Changes to an antibody Fv against a bacterial KTSC domain

The starting design was an antibody Fv modelled against a bacterial KTSC domain-containing protein. All structures and binding effects here were computed, and none was measured.

Target: MERYKNTGGNSGISFFETGTDYILVKFSDTARPYKYSYQKAGCCHVEKMKALARKGSGLNTYINQYVKDLYD

Starting design: VH: QVQLVQSGAEVKKPGASVKVSCKASGYTFTGYYINWVRQAPGQGLEWMGWIDLDSGKTNYAQKVQGRVTMTADTSTSTAYMDLRSLRSDDTAVYYCARNSYDSETKSWLRLDVWGQGTTVTVSS VL: DIVMTQTPLSLSVTPGQPASISCKSSQSLLESDGKSYLYWYLQKPGQPPQLLIYEASNRFSGVPDRFSGSGSGTDFTLKISRVEAEDVGIYYCMQGDQYPLTFGQGTKVEIK

Predicted structure:
Amino acid sequence: MERYKNTGGNSGISFFETGTDYILVKFSDTARPYKYSYQKAGCCHVEKMKALARKGSGLNTYINQYVKDLYD
Amino acid sequence: QVQLVQSGAEVKKPGASVKVSCKASGYTFTGYYINWVRQAPGQGLEWMGWIDLDSGKTNYAQKVQGRVTMTADTSTSTAYMDLRSLRSDDTAVYYCARNSYDSETKSWLRLDVWGQGTTVTVSS
Amino acid sequence: DIVMTQTPLSLSVTPGQPASISCKSSQSLLESDGKSYLYWYLQKPGQPPQLLIYEASNRFSGVPDRFSGSGSGTDFTLKISRVEAEDVGIYYCMQGDQYPLTFGQGTKVEIK
């Protein structure tokens, strides 16, 4: 997994990993990682999440607003 | 080659504090969490919390919340656990342990390397 | 908190014979990703615990193939196909699904 930079300093995300059709997100306050796939969350959401993950800000807010329960 | 080496045994009175160190070698110190786990004499294992060595973020078990502070010094690759307001039931061996991630199996490895343990005795 | 219950709490085994330890969780450790977040550790006398099995069935690097983990959801088993003298100690299961991380009470394995 890669470190989530957390440039805002207030995110609850520690790590992420991207695949062709998914993103894995490790939240600081949950014990296991969560997978967001094209099949469950849709390709547009997953690709936006990958972009936010690489940027290092906004990912947790995006998840809470748009994909909160759309994990595998 | 990967090692966690802890500070030596401590004897304390109730109400005192103890600070246990955990020095890492053989891997990138800031790459993962350091967990603290304790074991009372003749009893099982109790997770106390972790520190994210990159961000300094912590997660404490509720039982020790408010009495524990976990910190790190990245320049010496050393994690610290400071437990305050000690009680006799804090008598235990305190372990540090890291977690890691296996990219081939995409698996979160838990507590894959442990320190040797630090005995803390709290007696009146 | 997820309660982890191990049975038996103590086990005496003739050398070369198999051993089996059960671990039950108060909640399912199986998540929608298909993984069960269950871990096995061995604490040999005078040593810290060491990881044996991660995510229910995967052997950690360097762990002999006589150790195997199985199970899913709430019911898990650690098997030792032929117990050796170096296998004595206390075995713990741990759940890694939710904080706080919690351990079973331990199963002491001895040679008789």

Numbering runs sequentially along each chain; binder residues carry VH or VL, and all others are the target's. VH covered the target's strands and N-terminus. VH Tyr33 hydrogen-bonded to Ser14 and lay against Phe15, VH Asp52 paired with Arg3, and VH Trp108 rested on Met1, Phe15 and Lys26. VL held the loop from Asp29 to Arg32, with VL Glu31 and VL Asp97 forming salt bridges to Arg32.

1. VH Y101G likely favored complex formation and became the parent sequence. In CDR-H3, VH Tyr101 had lain against Met1 and Glu17 and hydrogen-bonded to the latter, whereas glycine only grazed Met1 and Phe15. VH Lys106 lost its salt bridge to Glu17, but VH Asp102 gained a main-chain hydrogen bond with Met1. Perhaps this loop settled more easily without the ring.

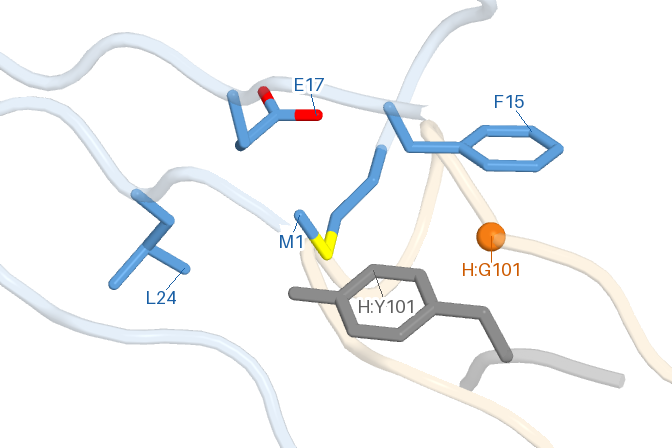
VH Y101G near Met1, Phe15, Glu17 and Leu24, with the old side chain gray, the new one orange and target residues blue. The close-ups each come from a single predicted structure, whose polar contacts are dashed; some don't hold up in repeat predictions, and the text doesn't count them.

2. After VH Y33H/VL Y37N, the interface was predicted to be far less stable, and the pair was dropped. VH Tyr33 in CDR-H1 had engaged Ser14, Phe15 and the Ser28 backbone, while VL Tyr37 in CDR-L1 had supported Arg32 and Pro33. The variant could not be placed reliably, so its contacts are unknown. Either smaller side chain could have left a gap.

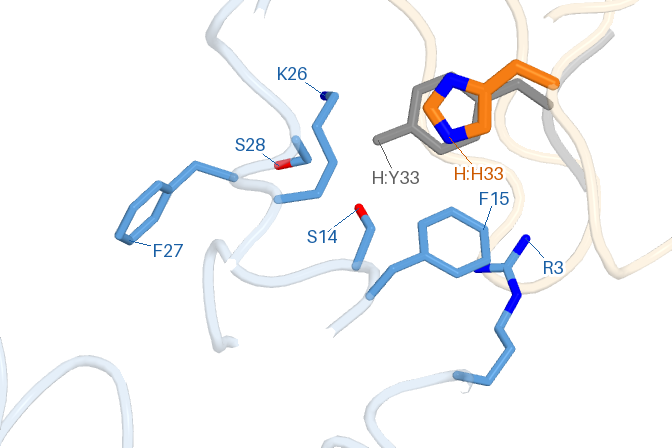
VH Y33H with Arg3, Ser14, Phe15, Lys26, Phe27 and Ser28.

3. VH D54Y/R110L made predicted binding stronger, and both changes were kept. In CDR-H2, VH Asp54 had touched only Arg3; tyrosine also reached Lys5 and hydrogen-bonded to its backbone. An aromatic ring suits the long aliphatic stems of such basic residues. In CDR-H3, VH Leu110 gave up the arginine's hydrogen bond to the Ala31 backbone. Neither change was tried alone, so the credit cannot be divided.

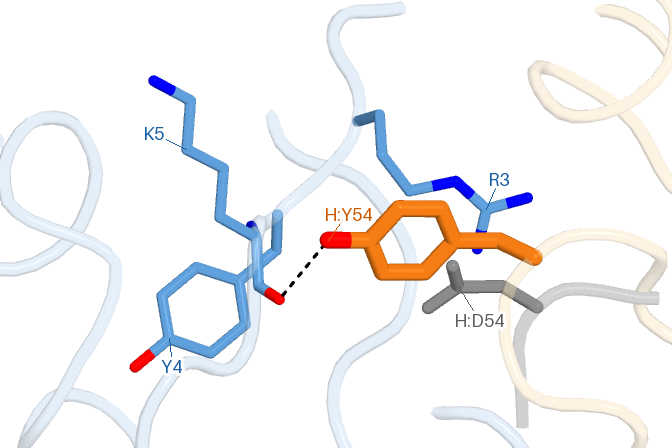
VH D54Y beside Arg3, Tyr4 and Lys5.

4. The computed outcome of VL Q98E was essentially no change, and it was not kept. Glutamine and glutamate at this CDR-L3 position both just brushed Ala31, which offers a new charge no partner.

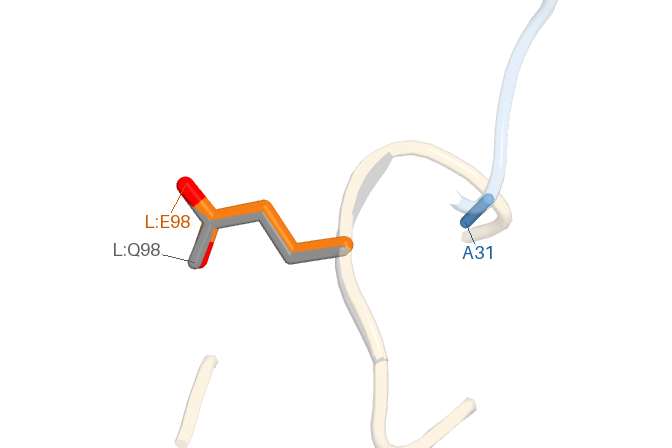
VL Q98E beside Ala31.

5. Introduced into the parent sequence, VH Y33Q/VL D33G greatly loosened modelled binding and was discarded. VH Tyr33 had hydrogen-bonded to Ser14 and Lys26 and covered Phe15, and VL Asp33 in CDR-L1 had touched Lys35. Neither replacement held a lasting contact, and VH Thr30 and VH Tyr54 lost their hydrogen bonds to Arg3 and Lys5. Glutamine can hydrogen-bond, but presumably could not stand in for the ring.

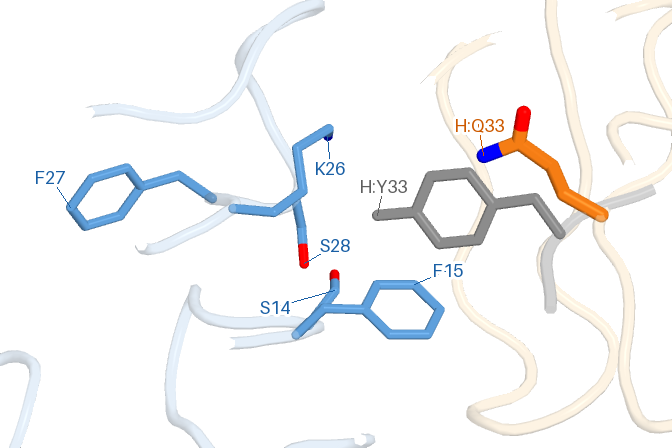
VH Y33Q with Ser14, Phe15, Lys26, Phe27 and Ser28.

6. With VH L109G, binding would probably be about the same, so the parent sequence stood. Neither residue at this CDR-H3 position made lasting contact with the target. Nearby, VH Ser103 lost hydrogen bonds to Met1 and Glu17, and VH Lys106 lost its bond to the Thr18 backbone, at no evident cost.

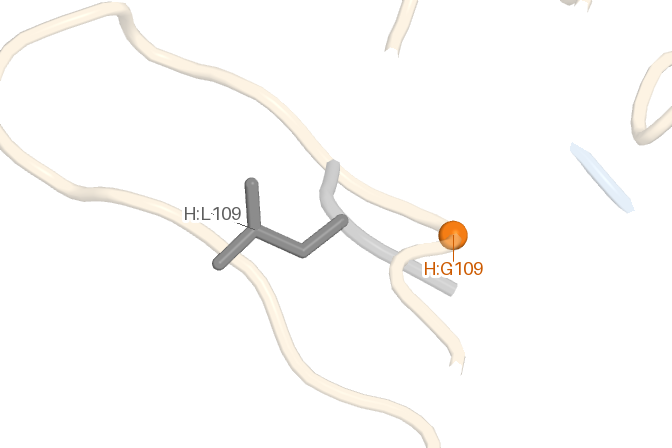
VH L109G, with the old binder laid onto the new pose and no target residue near enough to draw.

7. VH L53P likely favored complex formation by a large margin and joined the parent sequence. Neither residue engaged the target. Elsewhere, VL Asp33 gained a salt bridge to Arg32, while hydrogen bonds to Lys26 and Met1 disappeared, which hardly explains so large a gain. Proline restricts the backbone, and may have steadied CDR-H2 between VH Asp52 and VH Tyr54, both of which met Arg3.

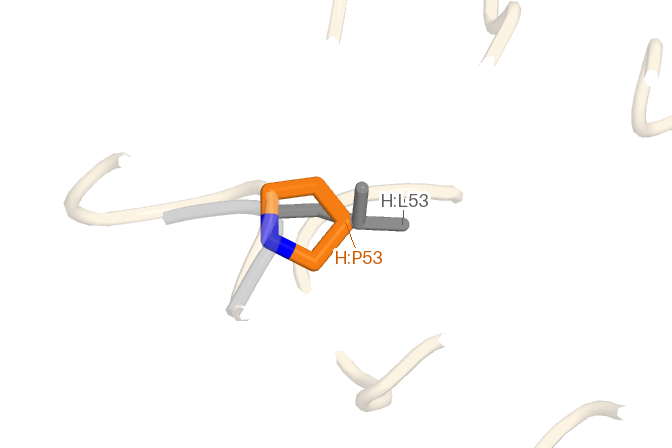
VH L53P, with no target residue near enough to draw.

8. The interface after VH G101Y/VL Q98E was computed to be much less stable, and neither change was kept. The restored tyrosine again met Met1 and hydrogen-bonded to Glu17, while VL Glu98 still only brushed Ala31. These contacts do not explain the loss. Since the VL change had been neutral in trial 4, suspicion falls on how the ring fitted this CDR-H3.

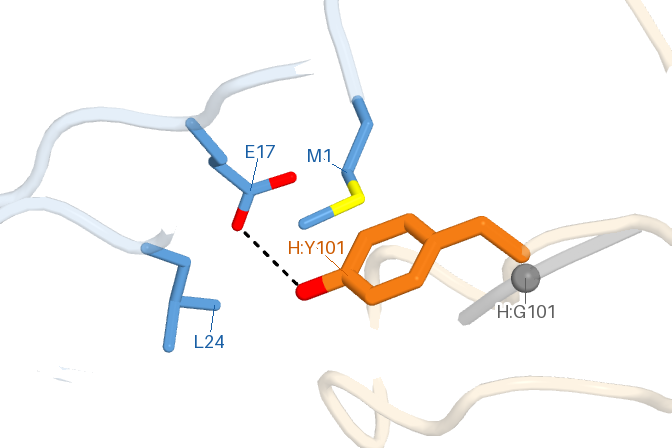
VH G101Y with Met1, Glu17 and Leu24.

9. VH G101Y/VL S36T made predicted binding weaker and was set aside. Tyrosine regained the same contacts with Met1 and Glu17, and VL position 36 in CDR-L1 stayed off the target as either residue. VH Tyr54 lost its hydrogen bond to the Lys5 backbone. The tyrosine shared with trial 8 was the likelier cause, though it was not isolated.

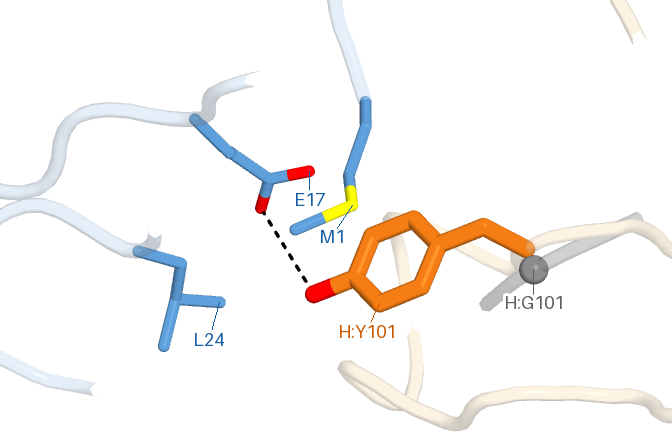
VH G101Y beside Met1, Glu17 and Leu24.

10. For modelled engagement of the target, VL S32T/G96K was a large loss, and it was dropped. Threonine in CDR-L1 kept the serine's hydrogen bond to the Asp72 backbone. In CDR-L3, glycine had skimmed Ala31 and Arg32, and lysine now hydrogen-bonded to the Ala31 backbone; VH Lys106 left Tyr22. Bulk and positive charge near Arg32 may have outweighed the new bond, but the changes were not separated.

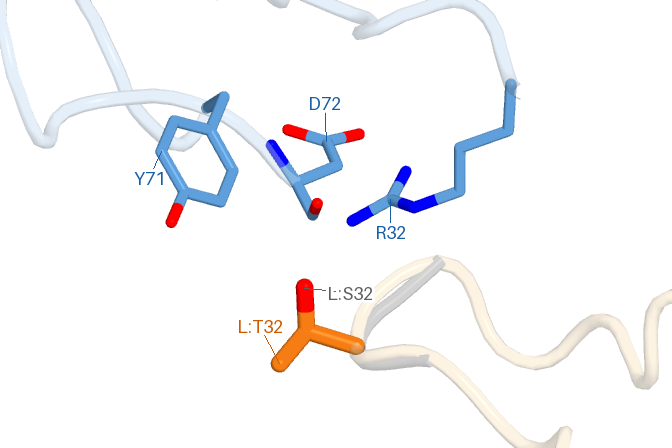
VL S32T with Arg32, Tyr71 and Asp72.

11. Built into the parent sequence, VH G101Y/L109G tightened predicted binding, and both changes were carried forward. Tyrosine met Met1 and Glu17 as before but now also reached Leu24. Glycine gave up the leucine's glancing contact with Ala31, and neighboring VH Trp108 gained a hydrogen bond to that residue's backbone. Read with trials 1, 6, 8 and 9, this suggests coupling: removing the leucine may have let CDR-H3 seat the ring properly.

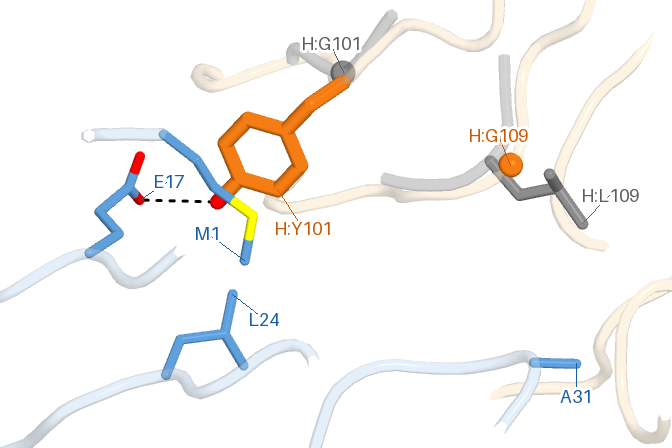
VH G101Y/L109G with Met1, Glu17, Leu24 and Ala31.

12. With VH Y33G, binding would probably be severely compromised, and the tyrosine stayed. Glycine lost the hydrogen bond and packing with Ser14 and hardly reached Phe15. VH Asp52 took over bonding to Ser14, and VL Asp97 replaced VL Asp33 as a partner of Arg32, without rescuing the design. This single change showed the tyrosine's importance directly, and suggests that a substitute hydrogen bond could not replace its ring.

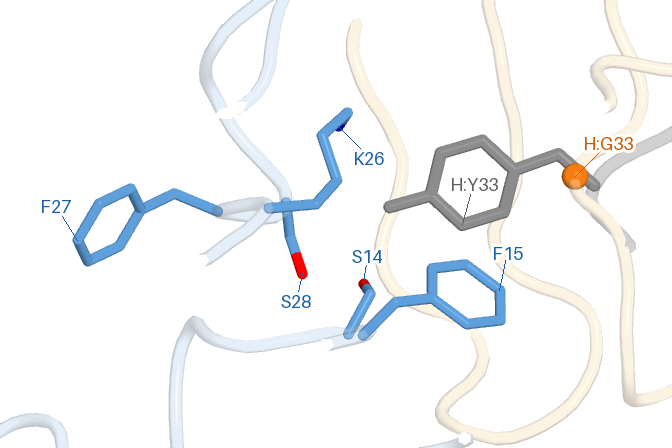
VH Y33G with Ser14, Phe15, Lys26, Phe27 and Ser28.

13. VL Q98E likely left complex formation much as it was, and was not adopted. Both side chains again only grazed Ala31, and VH Tyr54 lost its bond to the Lys5 backbone without an evident penalty. Neutrality alongside VH Tyr101 made this glutamate a less likely culprit in trial 8.

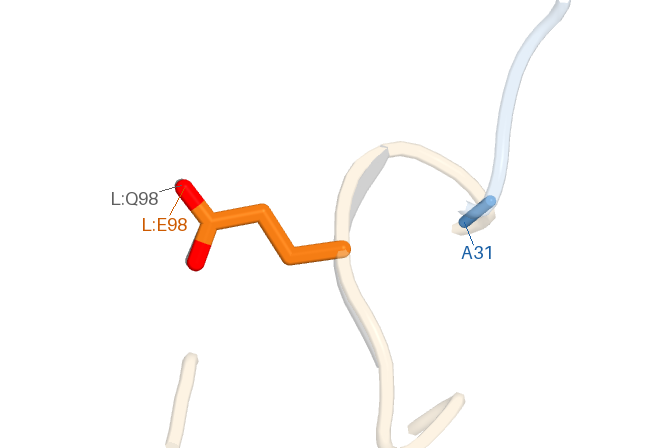
VL Q98E next to Ala31.

14. After VH Y101M/VL Y99F, the modelled interface was less stable, and the parent sequence stood. Methionine touched Phe15, Phe16, Glu17, Lys26 and Pro33, but gave up Met1, Leu24 and the hydrogen bond to Glu17; VH Trp108 also left Met1. In CDR-L3, phenylalanine kept the tyrosine's packing along Asp29, Thr30 and Ala31. The rearranged CDR-H3 seems the likelier cause, although the lost VL hydroxyl cannot be excluded.

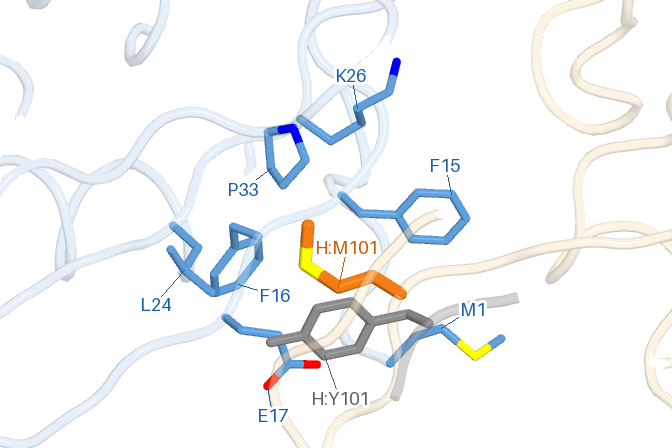
VH Y101M with Met1, Phe15, Phe16, Glu17, Leu24, Lys26 and Pro33.

15. VH K57R/S103N made predicted binding no different to speak of, and was not kept. In CDR-H2, arginine retained the lysine's packing against Ser28 and added a hydrogen bond to it and a salt bridge to Asp29. In CDR-H3, asparagine grazed Glu17 as serine had, while VH Lys106 traded Tyr22 for a salt bridge to Glu17. Such polar contacts may only repay the cost of shedding water.

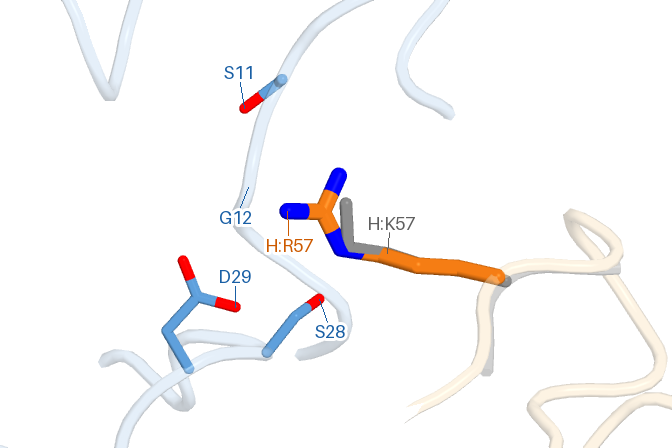
VH K57R with Ser11, Gly12, Ser28 and Asp29.

16. The computed outcome of VH Y33H/VL D33P was a large loss, and the pair was discarded. Histidine still lay against Phe15 but no longer engaged Ser14, plausibly because it is shorter than tyrosine. Proline lost the aspartate's salt bridge to Arg32 and merely brushed Asp72, although VL Asp97 picked up that arginine. VH Tyr101 also left Leu24. Either change could have contributed.

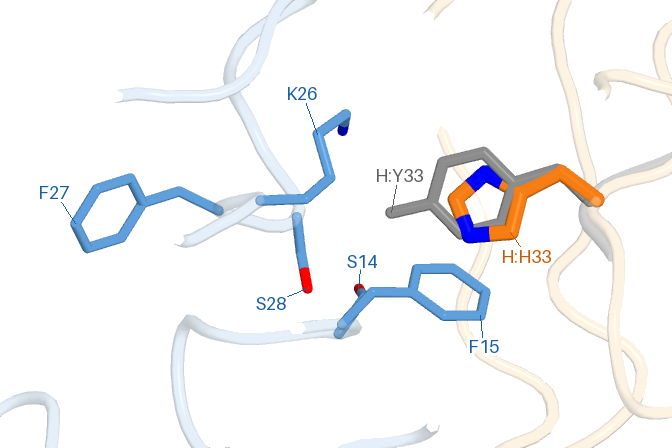
VH Y33H beside Ser14, Phe15, Lys26, Phe27 and Ser28.

The best design came from trial 11 and carried VH L53P/D54Y/L109G/R110L, with VH Tyr101 restored and VL unchanged. Its interface was confidently modelled, and it was predicted to bind far better than the start.

Final design: VH: QVQLVQSGAEVKKPGASVKVSCKASGYTFTGYYINWVRQAPGQGLEWMGWIDPYSGKTNYAQKVQGRVTMTADTSTSTAYMDLRSLRSDDTAVYYCARNSYDSETKSWGLLDVWGQGTTVTVSS VL: DIVMTQTPLSLSVTPGQPASISCKSSQSLLESDGKSYLYWYLQKPGQPPQLLIYEASNRFSGVPDRFSGSGSGTDFTLKISRVEAEDVGIYYCMQGDQYPLTFGQGTKVEIK

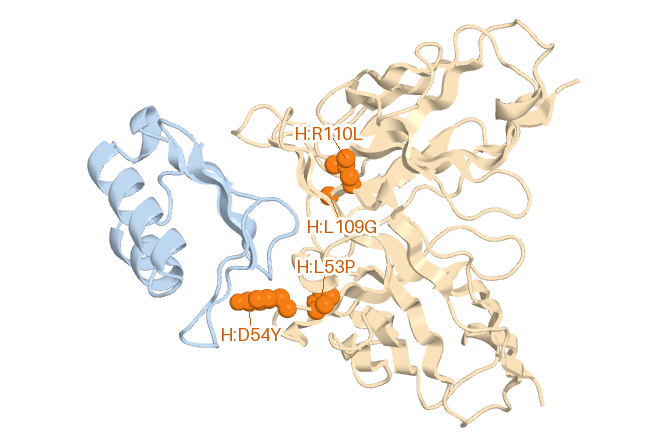
The whole final complex, with the target pale blue, the binder pale orange and side chains differing from the start as orange spheres.

The predictions favor an aromatic surface over the target's strands and N-terminus. VH position 33 wants tyrosine against Ser14 and Phe15, as every variant replacing it fared far worse. VH Trp108 covers Met1, Phe15, Lys26 and Pro33. Tyrosine at VH 101 suits Met1, Glu17 and Leu24, but was favored only together with glycine at VH 109. Around Arg3 and Lys5, the favored CDR-H2 has aspartate at 52, proline at 53 and tyrosine at 54, the last introduced with VH Leu110. Arg32 is best met by acidic VL Glu31 and VL Asp33 and the ring of VL Tyr37, with VL Tyr99 along the preceding loop residues.

The predictions argue against shrinking VH Tyr33 and, less directly, against lysine at VL 96 or methionine at VH 101. Added polar contacts at Ser28 and Asp29 brought no expected gain, whereas a proline that never engaged the target brought a large one, so loop shape deserves as much attention as new contacts.